# A minibinder for a DUF4376 domain-containing protein

The target is a DUF4376 domain-containing protein, and this sequence may cover just one of its domains.

Target sequence: MATINWNDSLQHAKELKELELNVKCNEAILGRFKATVDGVEYYFSNDGEAQDNFKLIDKAFDRGWTTEEKWTAYDEFGNVVRVILTKEKFDPVFYQHMLHIQSNISKFRDVLMPKVKAATTIQEINEIVW

The starting design is a helical minibinder of 72 residues: SAADYKRRLDRFVERVGRRNGFSDEQIRELKQKASAQVDFERASDSQLQAVKLKILKQARRSGSFEEFAAAL

Co-folded model of the target and the binder:
Amino acid sequence: MATINWNDSLQHAKELKELELNVKCNEAILGRFKATVDGVEYYFSNDGEAQDNFKLIDKAFDRGWTTEEKWTAYDEFGNVVRVILTKEKFDPVFYQHMLHIQSNISKFRDVLMPKVKAATTIQEINEIVW
Amino acid sequence: SAADYKRRLDRFVERVGRRNGFSDEQIRELKQKASAQVDFERASDSQLQAVKLKILKQARRSGSFEEFAAAL
Repeated sequence: MATINWNDSLQHAKELKELELNVKCNEAILGRFKATVDGVEYYFSNDGEAQDNFKLIDKAFDRGWTTEEKWTAYDEFGNVVRVILTKEKFDPVFYQHMLHIQSNISKFRDVLMPKVKAATTIQEINEIVW
Repeated sequence: SAADYKRRLDRFVERVGRRNGFSDEQIRELKQKASAQVDFERASDSQLQAVKLKILKQARRSGSFEEFAAAL
């Protein structure tokens, strides 16, 4: 019986690349994103807890349950900074939060996955990187 | 949570195994081997992603189920 070698299969290479890119996409989404508050750029966490907090506080502002929230951010050197977010200041941060998630998903689904699906050689697959 | 990280790793290993045509028994073996390498009580989201990438690298280097399972 002939020995099957995974490493020589284009379909195997495509399937592993898809999984790799999905993992890279999730890793990127969990990373920090930039947003500007009062003319100053900060970085904001976007791990699972942070994503939940963004949804909760967005709803709280919409319903008038709160008028300001203290939020942990980071400066360009990585130092913790507590910023005060009124709705007016929160909305641009929440918008960048949404763009951060959406842009990574779009890179995976609309840019890189089409290249994987269109590839006709294992070398083409190996050249597709996050 | 530790339980959540284990479920997520198991699901990932299942996807790797299904896409390579492995049997249910083979996938169960891979799940056991992958889980044995992780301290779920101390795991993080970043560590989980790193473990997943390590598993994919090993799958890519392996020419058979037996080689892949032995490497995990």

The site lies mainly near the target's N-terminus, where a loop carrying Trp6 leads into a helical stretch from His12 to Leu30. All structures and binding outcomes here are predicted, not measured. Mutations are always in the binder, and each mutant is made from and compared with the template, the best design so far.

## The binder's helix 1 and the ends of helix 3

What does p.Ser46Thr do early in helix 3? The mutant ranks worse, and the starting design remains the template. The binder's Ser46 has no stable contact with the target, and with threonine the complex cannot be modelled confidently. No lost contact explains this.

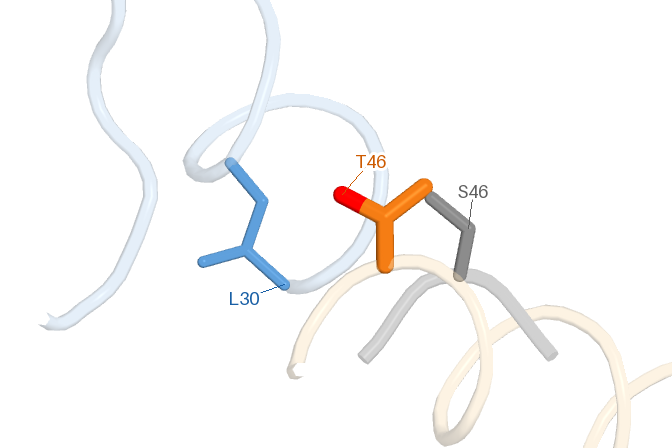
The p.Ser46Thr mutation near target Leu30, with the old side chain gray, the new one orange and target residues blue. Each close-up shows one of several predicted models, with close polar atoms joined by dashes; some don't hold up in repeat predictions, and the text doesn't count them.

How does p.Arg19Leu/p.Ser46Thr/p.Ala59Tyr/p.Glu66Phe fare? It is predicted to bind better and becomes the template. Binder position 19, in helix 1, gives up a salt bridge to target Glu18 and contact with target Leu19, and lies instead against target His12, Glu15 and Leu16. In helix 3, where alanine only grazed the target, Tyr59 rests against target Trp6, His12 and Leu16 and hydrogen-bonds to His12.

The binder's Thr46 brushes target Leu30, its Phe66 finds no regular partner, and its Gln49 gains contact with target Asn26. Fuller packing around target Leu16 plausibly helps, but no single mutation can take the credit.

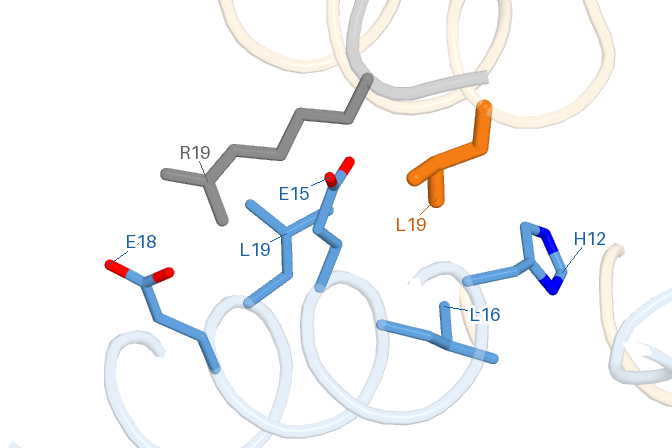
The p.Arg19Leu mutation with target His12, Glu15, Leu16, Glu18 and Leu19.

What happens with p.Arg15Pro in helix 1? The mutant ranks far worse, with no reliable placement on the target. The binder's Arg15 forms a salt bridge with target Glu18 and leans on target Leu19. Proline offers neither the charge nor the reach, and may also disturb the helix.

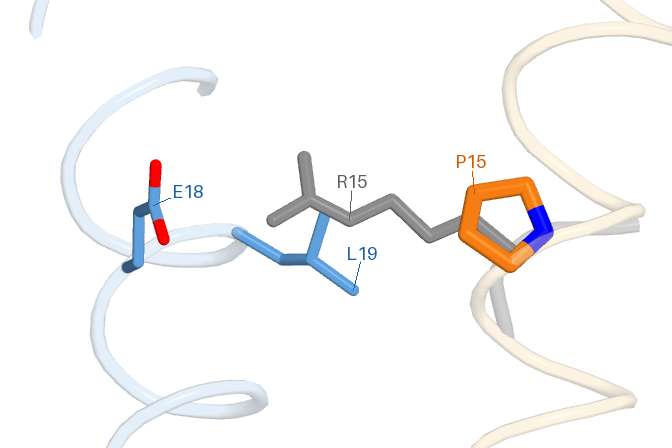
The p.Arg15Pro mutation, overlaid on the template's pose, with target Glu18 and Leu19.

What about p.Gly63Leu, in the loop after helix 3? Computed binding goes down sharply, and the binder's position becomes uncertain. Its Gly63 only skims target Thr3, Ile4 and Trp6. Glycine permits backbone angles that leucine resists, so the loop's shape may be at stake.

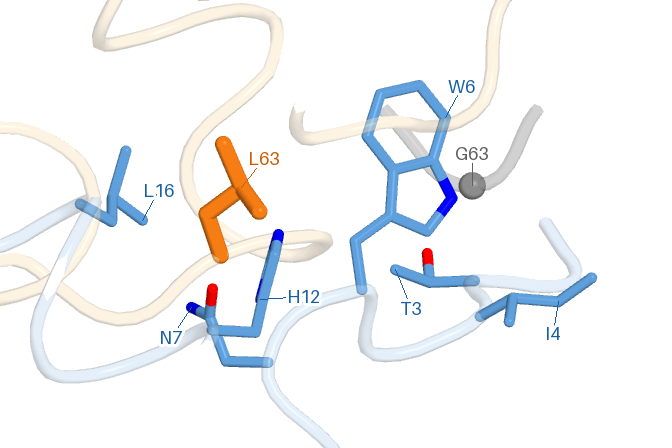
The p.Gly63Leu mutation, overlaid on the template's pose, with target Thr3, Ile4 and Trp6.

## Along the binder's helix 3

What follows from p.Gln49Ala/p.Tyr59Gly? The mutant comes out far behind in the prediction, without a dependable model of the complex. Gone are the binder's Gln49 side chain, which meets target Asn26 and Glu27, and its Tyr59 ring, which meets target Trp6, His12 and Leu16. Either loss could matter, as could glycine's tendency to loosen a helix.

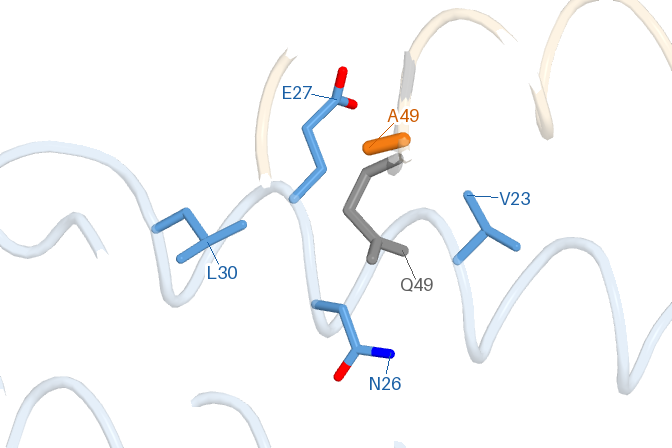
The p.Gln49Ala mutation, overlaid on the template's pose, with target Val23, Asn26, Glu27 and Leu30.

How does this template respond to p.Leu53Lys? The mutant is strongly disfavored by the calculation. The binder's Leu53 sits against target Val23 and Lys24, while the lysine version has no convincing fit. A positive charge near target Lys24 may be a cost in this setting, but the structure is too uncertain to show it.

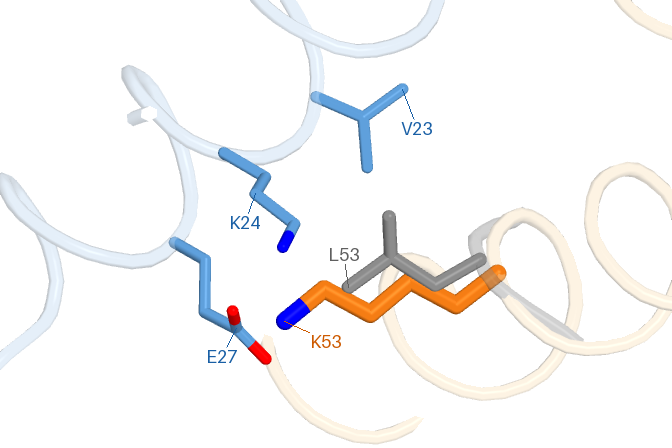
The p.Leu53Lys mutation, overlaid on the template's pose, with target Val23, Lys24 and Glu27.

What is the effect of p.Arg60Met? It is predicted to bind far worse, and no trustworthy arrangement emerges. The binder's Arg60 makes a salt bridge with target Glu20, despite lying near the positive target Lys17. Methionine is long but neutral, which suggests that the salt bridge is worth more than relief from that repulsion.

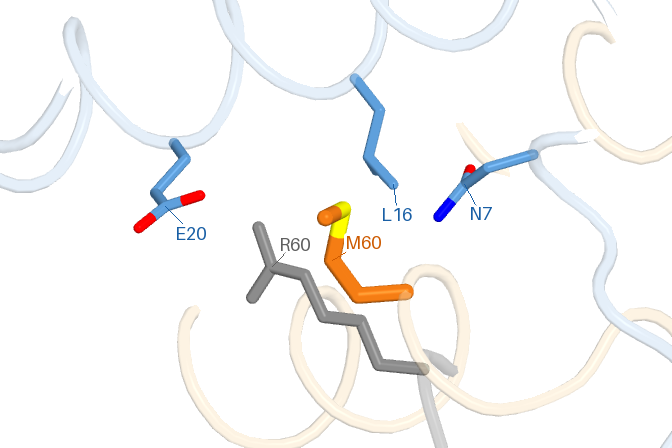
The p.Arg60Met mutation, overlaid on the template's pose, with target Asn7, Leu16 and Glu20.

## Around the target's Trp6

Where does p.Tyr59Trp rank? It ranks far worse, and the prediction cannot settle on a complex. Tryptophan is aromatic like the binder's Tyr59, but is larger and lacks the hydroxyl. It may fit poorly among target Trp6, His12 and Leu16, or miss the hydrogen bond to His12.

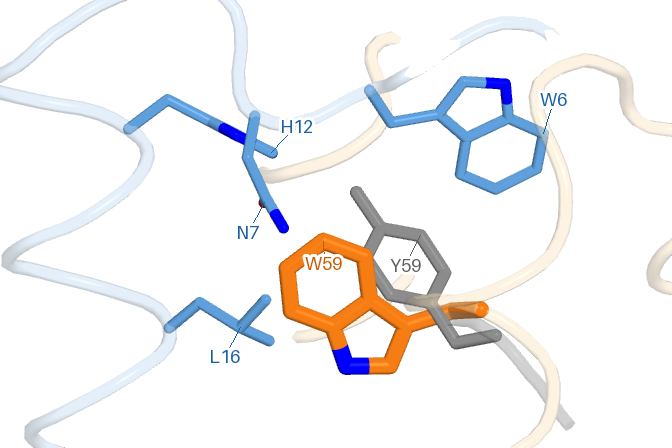
The p.Tyr59Trp mutation, overlaid on the template's pose, with target Trp6, Asn7, His12 and Leu16.

And p.Phe68Tyr, in helix 4? Computed binding goes down steeply, leaving the binder's placement in doubt. Its Phe68 lies against target Trp6. The mutation adds just a hydroxyl, which could be costly if buried without a hydrogen-bond partner.

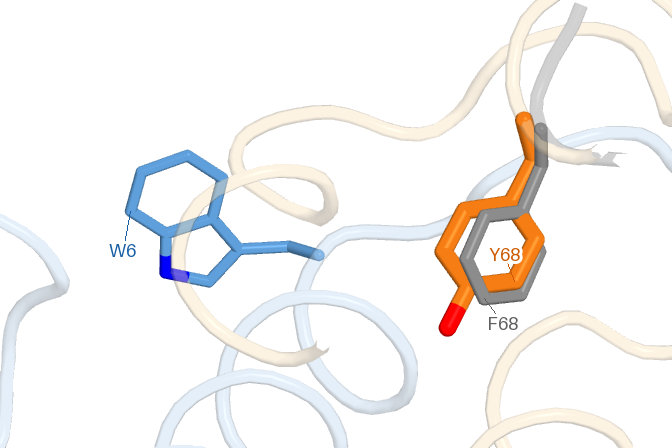
The p.Phe68Tyr mutation with target Trp6.

What comes of p.Leu53Trp/p.Tyr59Glu/p.Arg60Gln/p.Ser64Ile? The calculation heavily disfavors this mutant and gives no credible complex. It adds bulk beside target Val23 and Lys24, swaps the ring beside target Trp6 for an acid, and removes the charge paired with target Glu20. It also replaces the binder's loop residue Ser64, which only brushes target Trp6. These effects cannot be separated.

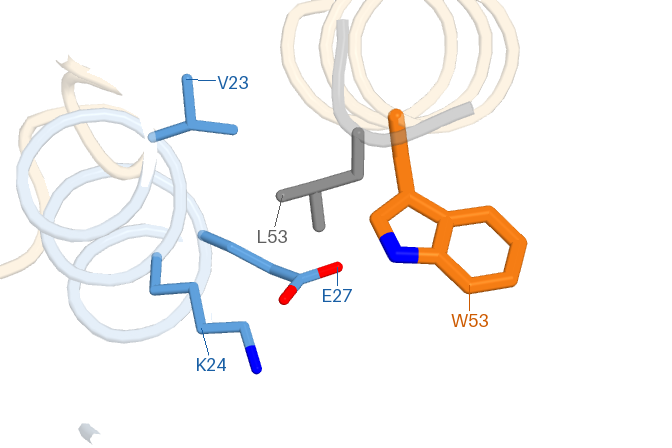
The p.Leu53Trp mutation, overlaid on the template's pose, with target Val23, Lys24 and Glu27.

How does p.Phe22Gln, in the loop after helix 1, compare? It comes out ahead in the prediction and is the new template. The binder's Phe22 rested against target Trp6, whereas glutamine only grazes it, and the binder's Leu19 loses contact with target His12. These losses do not explain the gain, though they suggest that this loop position needs no aromatic ring.

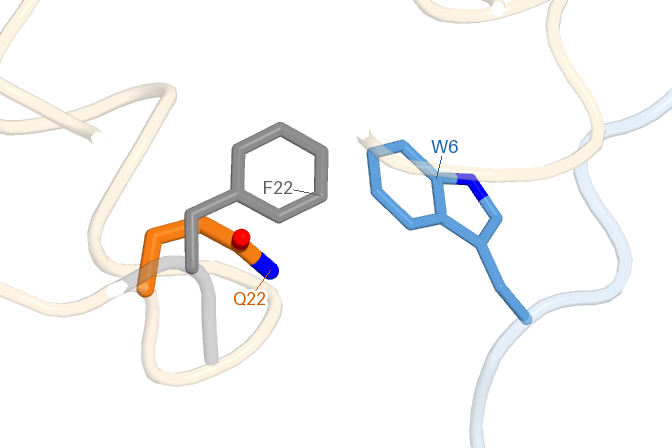
The p.Phe22Gln mutation with target Trp6.

What does p.Tyr59Val do in helix 3? The mutant is predicted to bind far worse and cannot be placed with confidence. Valine is hydrophobic, but probably too short to span target Trp6, His12 and Leu16 as the binder's tyrosine does. Its side chain cannot hydrogen-bond, either.

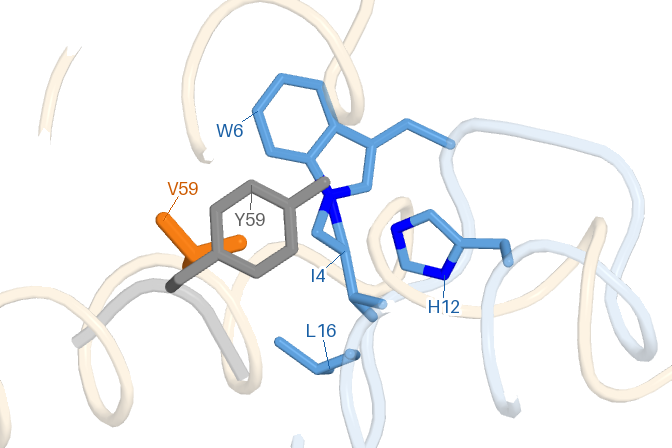
The p.Tyr59Val mutation, overlaid on the template's pose, with target Ile4, Trp6, His12 and Leu16.

## The edges of the interface

What is the result of p.Asp45Glu/p.Phe66Glu? The mutant ranks better and takes over as template. At the start of helix 3, the binder's Glu45 keeps aspartate's contact with target Leu30 but loses its hydrogen bond to the backbone of target Gly48. In helix 4, the restored Glu66 touches target Met1, where phenylalanine had no lasting partner.

The binder's Arg60 also settles against target Glu20, while its Gln49 leaves target Glu27. Removing an unpartnered hydrophobic ring may help, but neither mutation is tested alone.

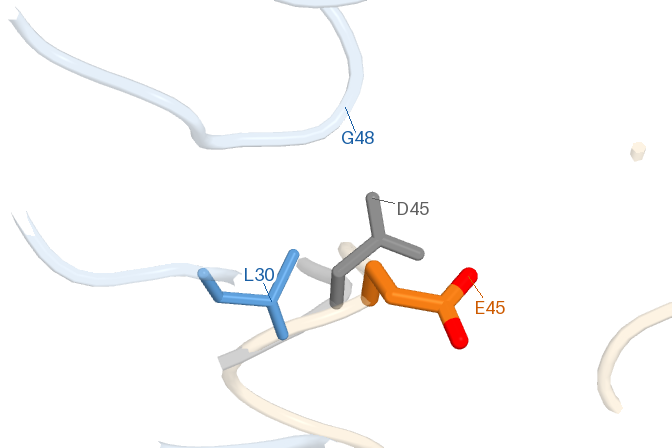
The p.Asp45Glu mutation with target Leu30 and Gly48.

How does p.Arg15Tyr/p.Gly63Val turn out? It falls far behind in the prediction, with no well-defined complex. In this template the binder's Arg15 leans on target Leu19, and its Gly63 has no persistent target contact. Tyrosine removes a charge near target Glu18, and branched valine may strain the loop. Either could be responsible.

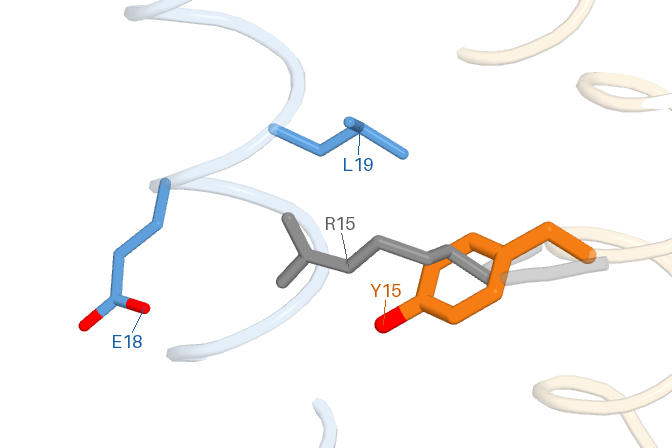
The p.Arg15Tyr mutation with target Glu18 and Leu19.

What does p.Gly63Leu do on the current template? It again ranks far worse. Neither glycine nor leucine holds a contact with the target here, but other residues shift. The binder's Leu19 trades target Leu19 for His12, its Tyr59 loses a backbone hydrogen bond to target Trp6, and its Arg60 stops resting against target Glu20. This fits an indirect effect through the loop's shape.

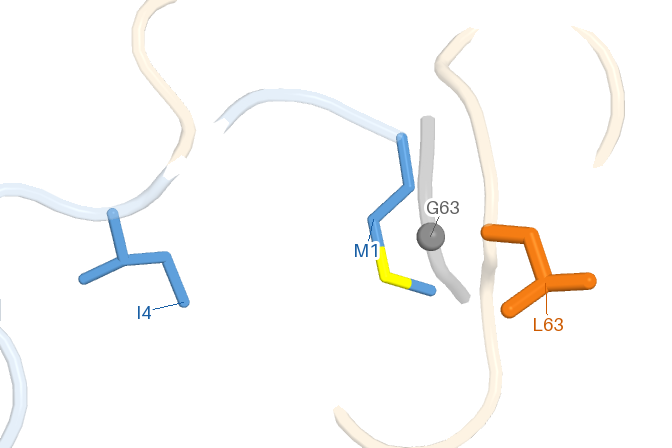
The p.Gly63Leu mutation with target Met1 and Ile4.

What about p.Arg60His, late in helix 3? Computed binding goes down a long way. The binder's Arg60 lies along target Leu16 and Glu20 and forms a salt bridge with the latter, whereas the shorter, mostly neutral histidine only just reaches Glu20. The binder's Leu19 and Leu56 both lose contact with target Leu19, although its Arg15 regains the salt bridge to target Glu18. As with methionine, the result points to a need for length and positive charge together.

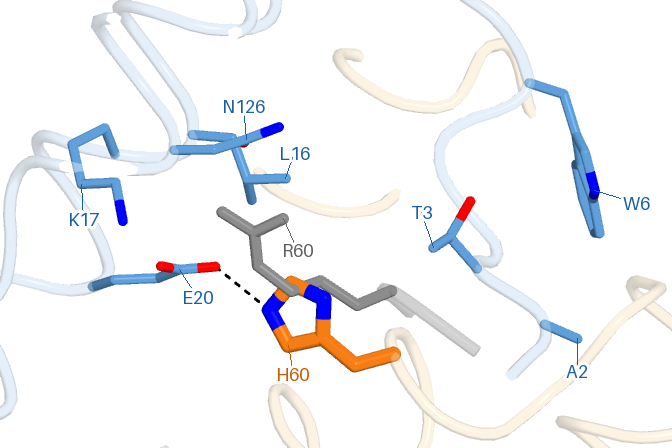
The p.Arg60His mutation with target Trp6, Leu16, Lys17 and Glu20.

Where does p.Arg15Tyr/p.Tyr59Trp/p.Ser62Trp/p.Gly63Met land? It is strongly disfavored by the calculation, and its placement is unresolved. The mutations replace the binder's Arg15 beside target Leu19, its Tyr59 with the hydrogen bond to target His12, its Ser62 with a backbone hydrogen bond to target Trp6, and the neighboring glycine. Crowding near target Trp6 is plausible, and p.Tyr59Trp alone was already costly on an earlier template.

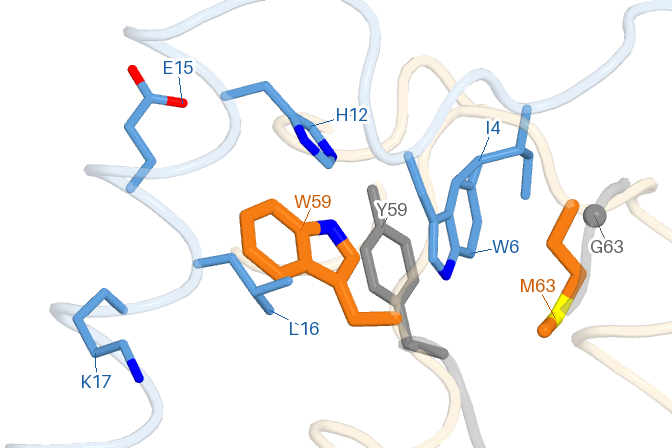
The p.Tyr59Trp and p.Gly63Met mutations, overlaid on the template's pose, with target Ile4, Trp6, His12 and Leu16.

## The binder's helix 3 and the target helix

How does p.Leu53Lys fare on this template? It is favored by the calculation and is carried forward. The binder's Lys53 keeps leucine's contact with target Val23 and reaches target Glu27 to form a salt bridge, despite the nearby positive charge of target Lys24. Its Arg15 also pairs with target Glu18, while its Tyr59 loses the backbone hydrogen bond to target Trp6.

The same mutation ranked far worse before the binder changed at positions 22, 45 and 66. The new salt bridge may explain the gain, but the benefit evidently depends on the rest of the design.

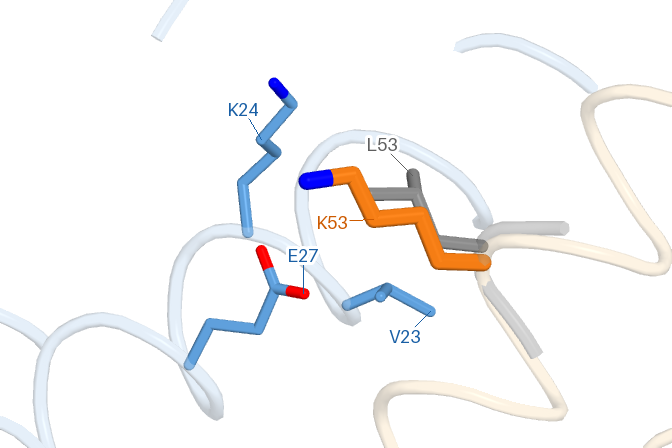
The p.Leu53Lys mutation with target Val23, Lys24 and Glu27.

What happens with p.Lys53Arg/p.Tyr59Ile? The mutant is predicted to bind worse, so the template stays. The binder's Arg53 keeps the salt bridge to target Glu27 but leaves target Val23. Its Ile59 still meets target Trp6 and Leu16 but loses both the contact and the hydrogen bond with target His12. The binder's Leu19 moves from target Leu19 to His12, and its Asn20 hydrogen-bonds to that histidine, apparently without making up the difference. Either mutation could account for the drop.

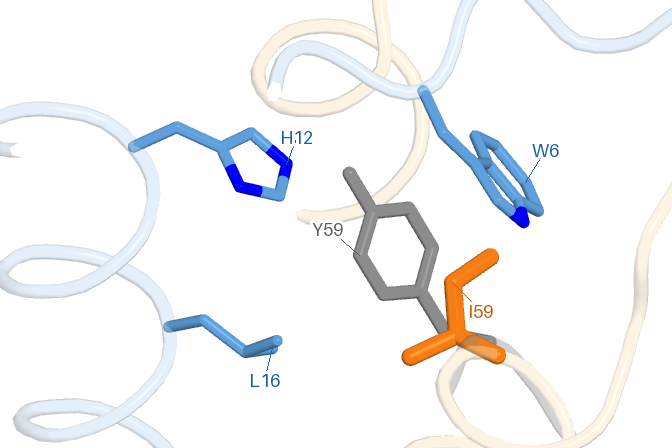
The p.Tyr59Ile mutation with target Trp6, His12 and Leu16.

## The whole interface

The best design carries p.Arg19Leu/p.Phe22Gln/p.Asp45Glu/p.Ser46Thr/p.Leu53Lys/p.Ala59Tyr. It ranks far better than the starting design, and its interface is predicted with confidence.

Final sequence: SAADYKRRLDRFVERVGRLNGQSDEQIRELKQKASAQVDFERASETQLQAVKKKILKQYRRSGSFEEFAAAL

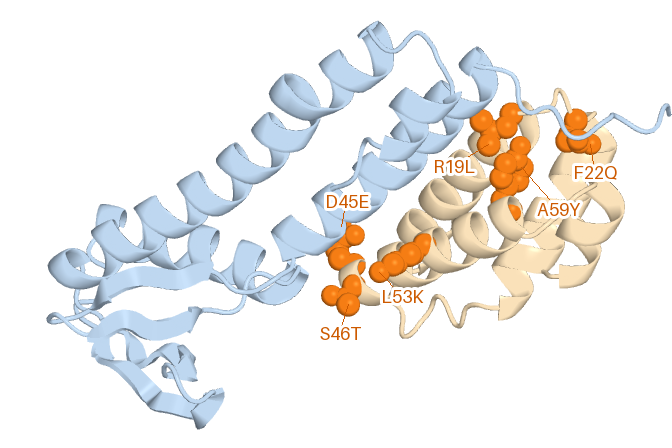
The final complex, with the target pale blue, the binder pale orange and side chains that differ from the start as orange spheres.

The predictions favor a binder that covers the target's hydrophobic residues from Trp6 to Val23. Tyrosine at binder position 59 spans target Trp6, His12 and Leu16 and adds a hydrogen bond. The binder's Phe65 and Phe68 lie against target Trp6, with Asn20 and Ser62 supplying polar contacts to that loop. Binder Leu19 and Leu56 cover target Leu19, and binder Phe12 and Lys52 meet target Val23, though these are not tested individually.

Along the target helix, the predictions favor long, positive side chains facing glutamates: binder Arg60 with target Glu20, Arg15 with target Glu18 and, in the final background, Lys53 with target Glu27. Polar residues serve at binder positions 22, 45, 49 and 66.

They disfavor tryptophan or valine at binder position 59, methionine or histidine at 60, proline at 15, an added hydroxyl at 68, and bulk in place of Gly63.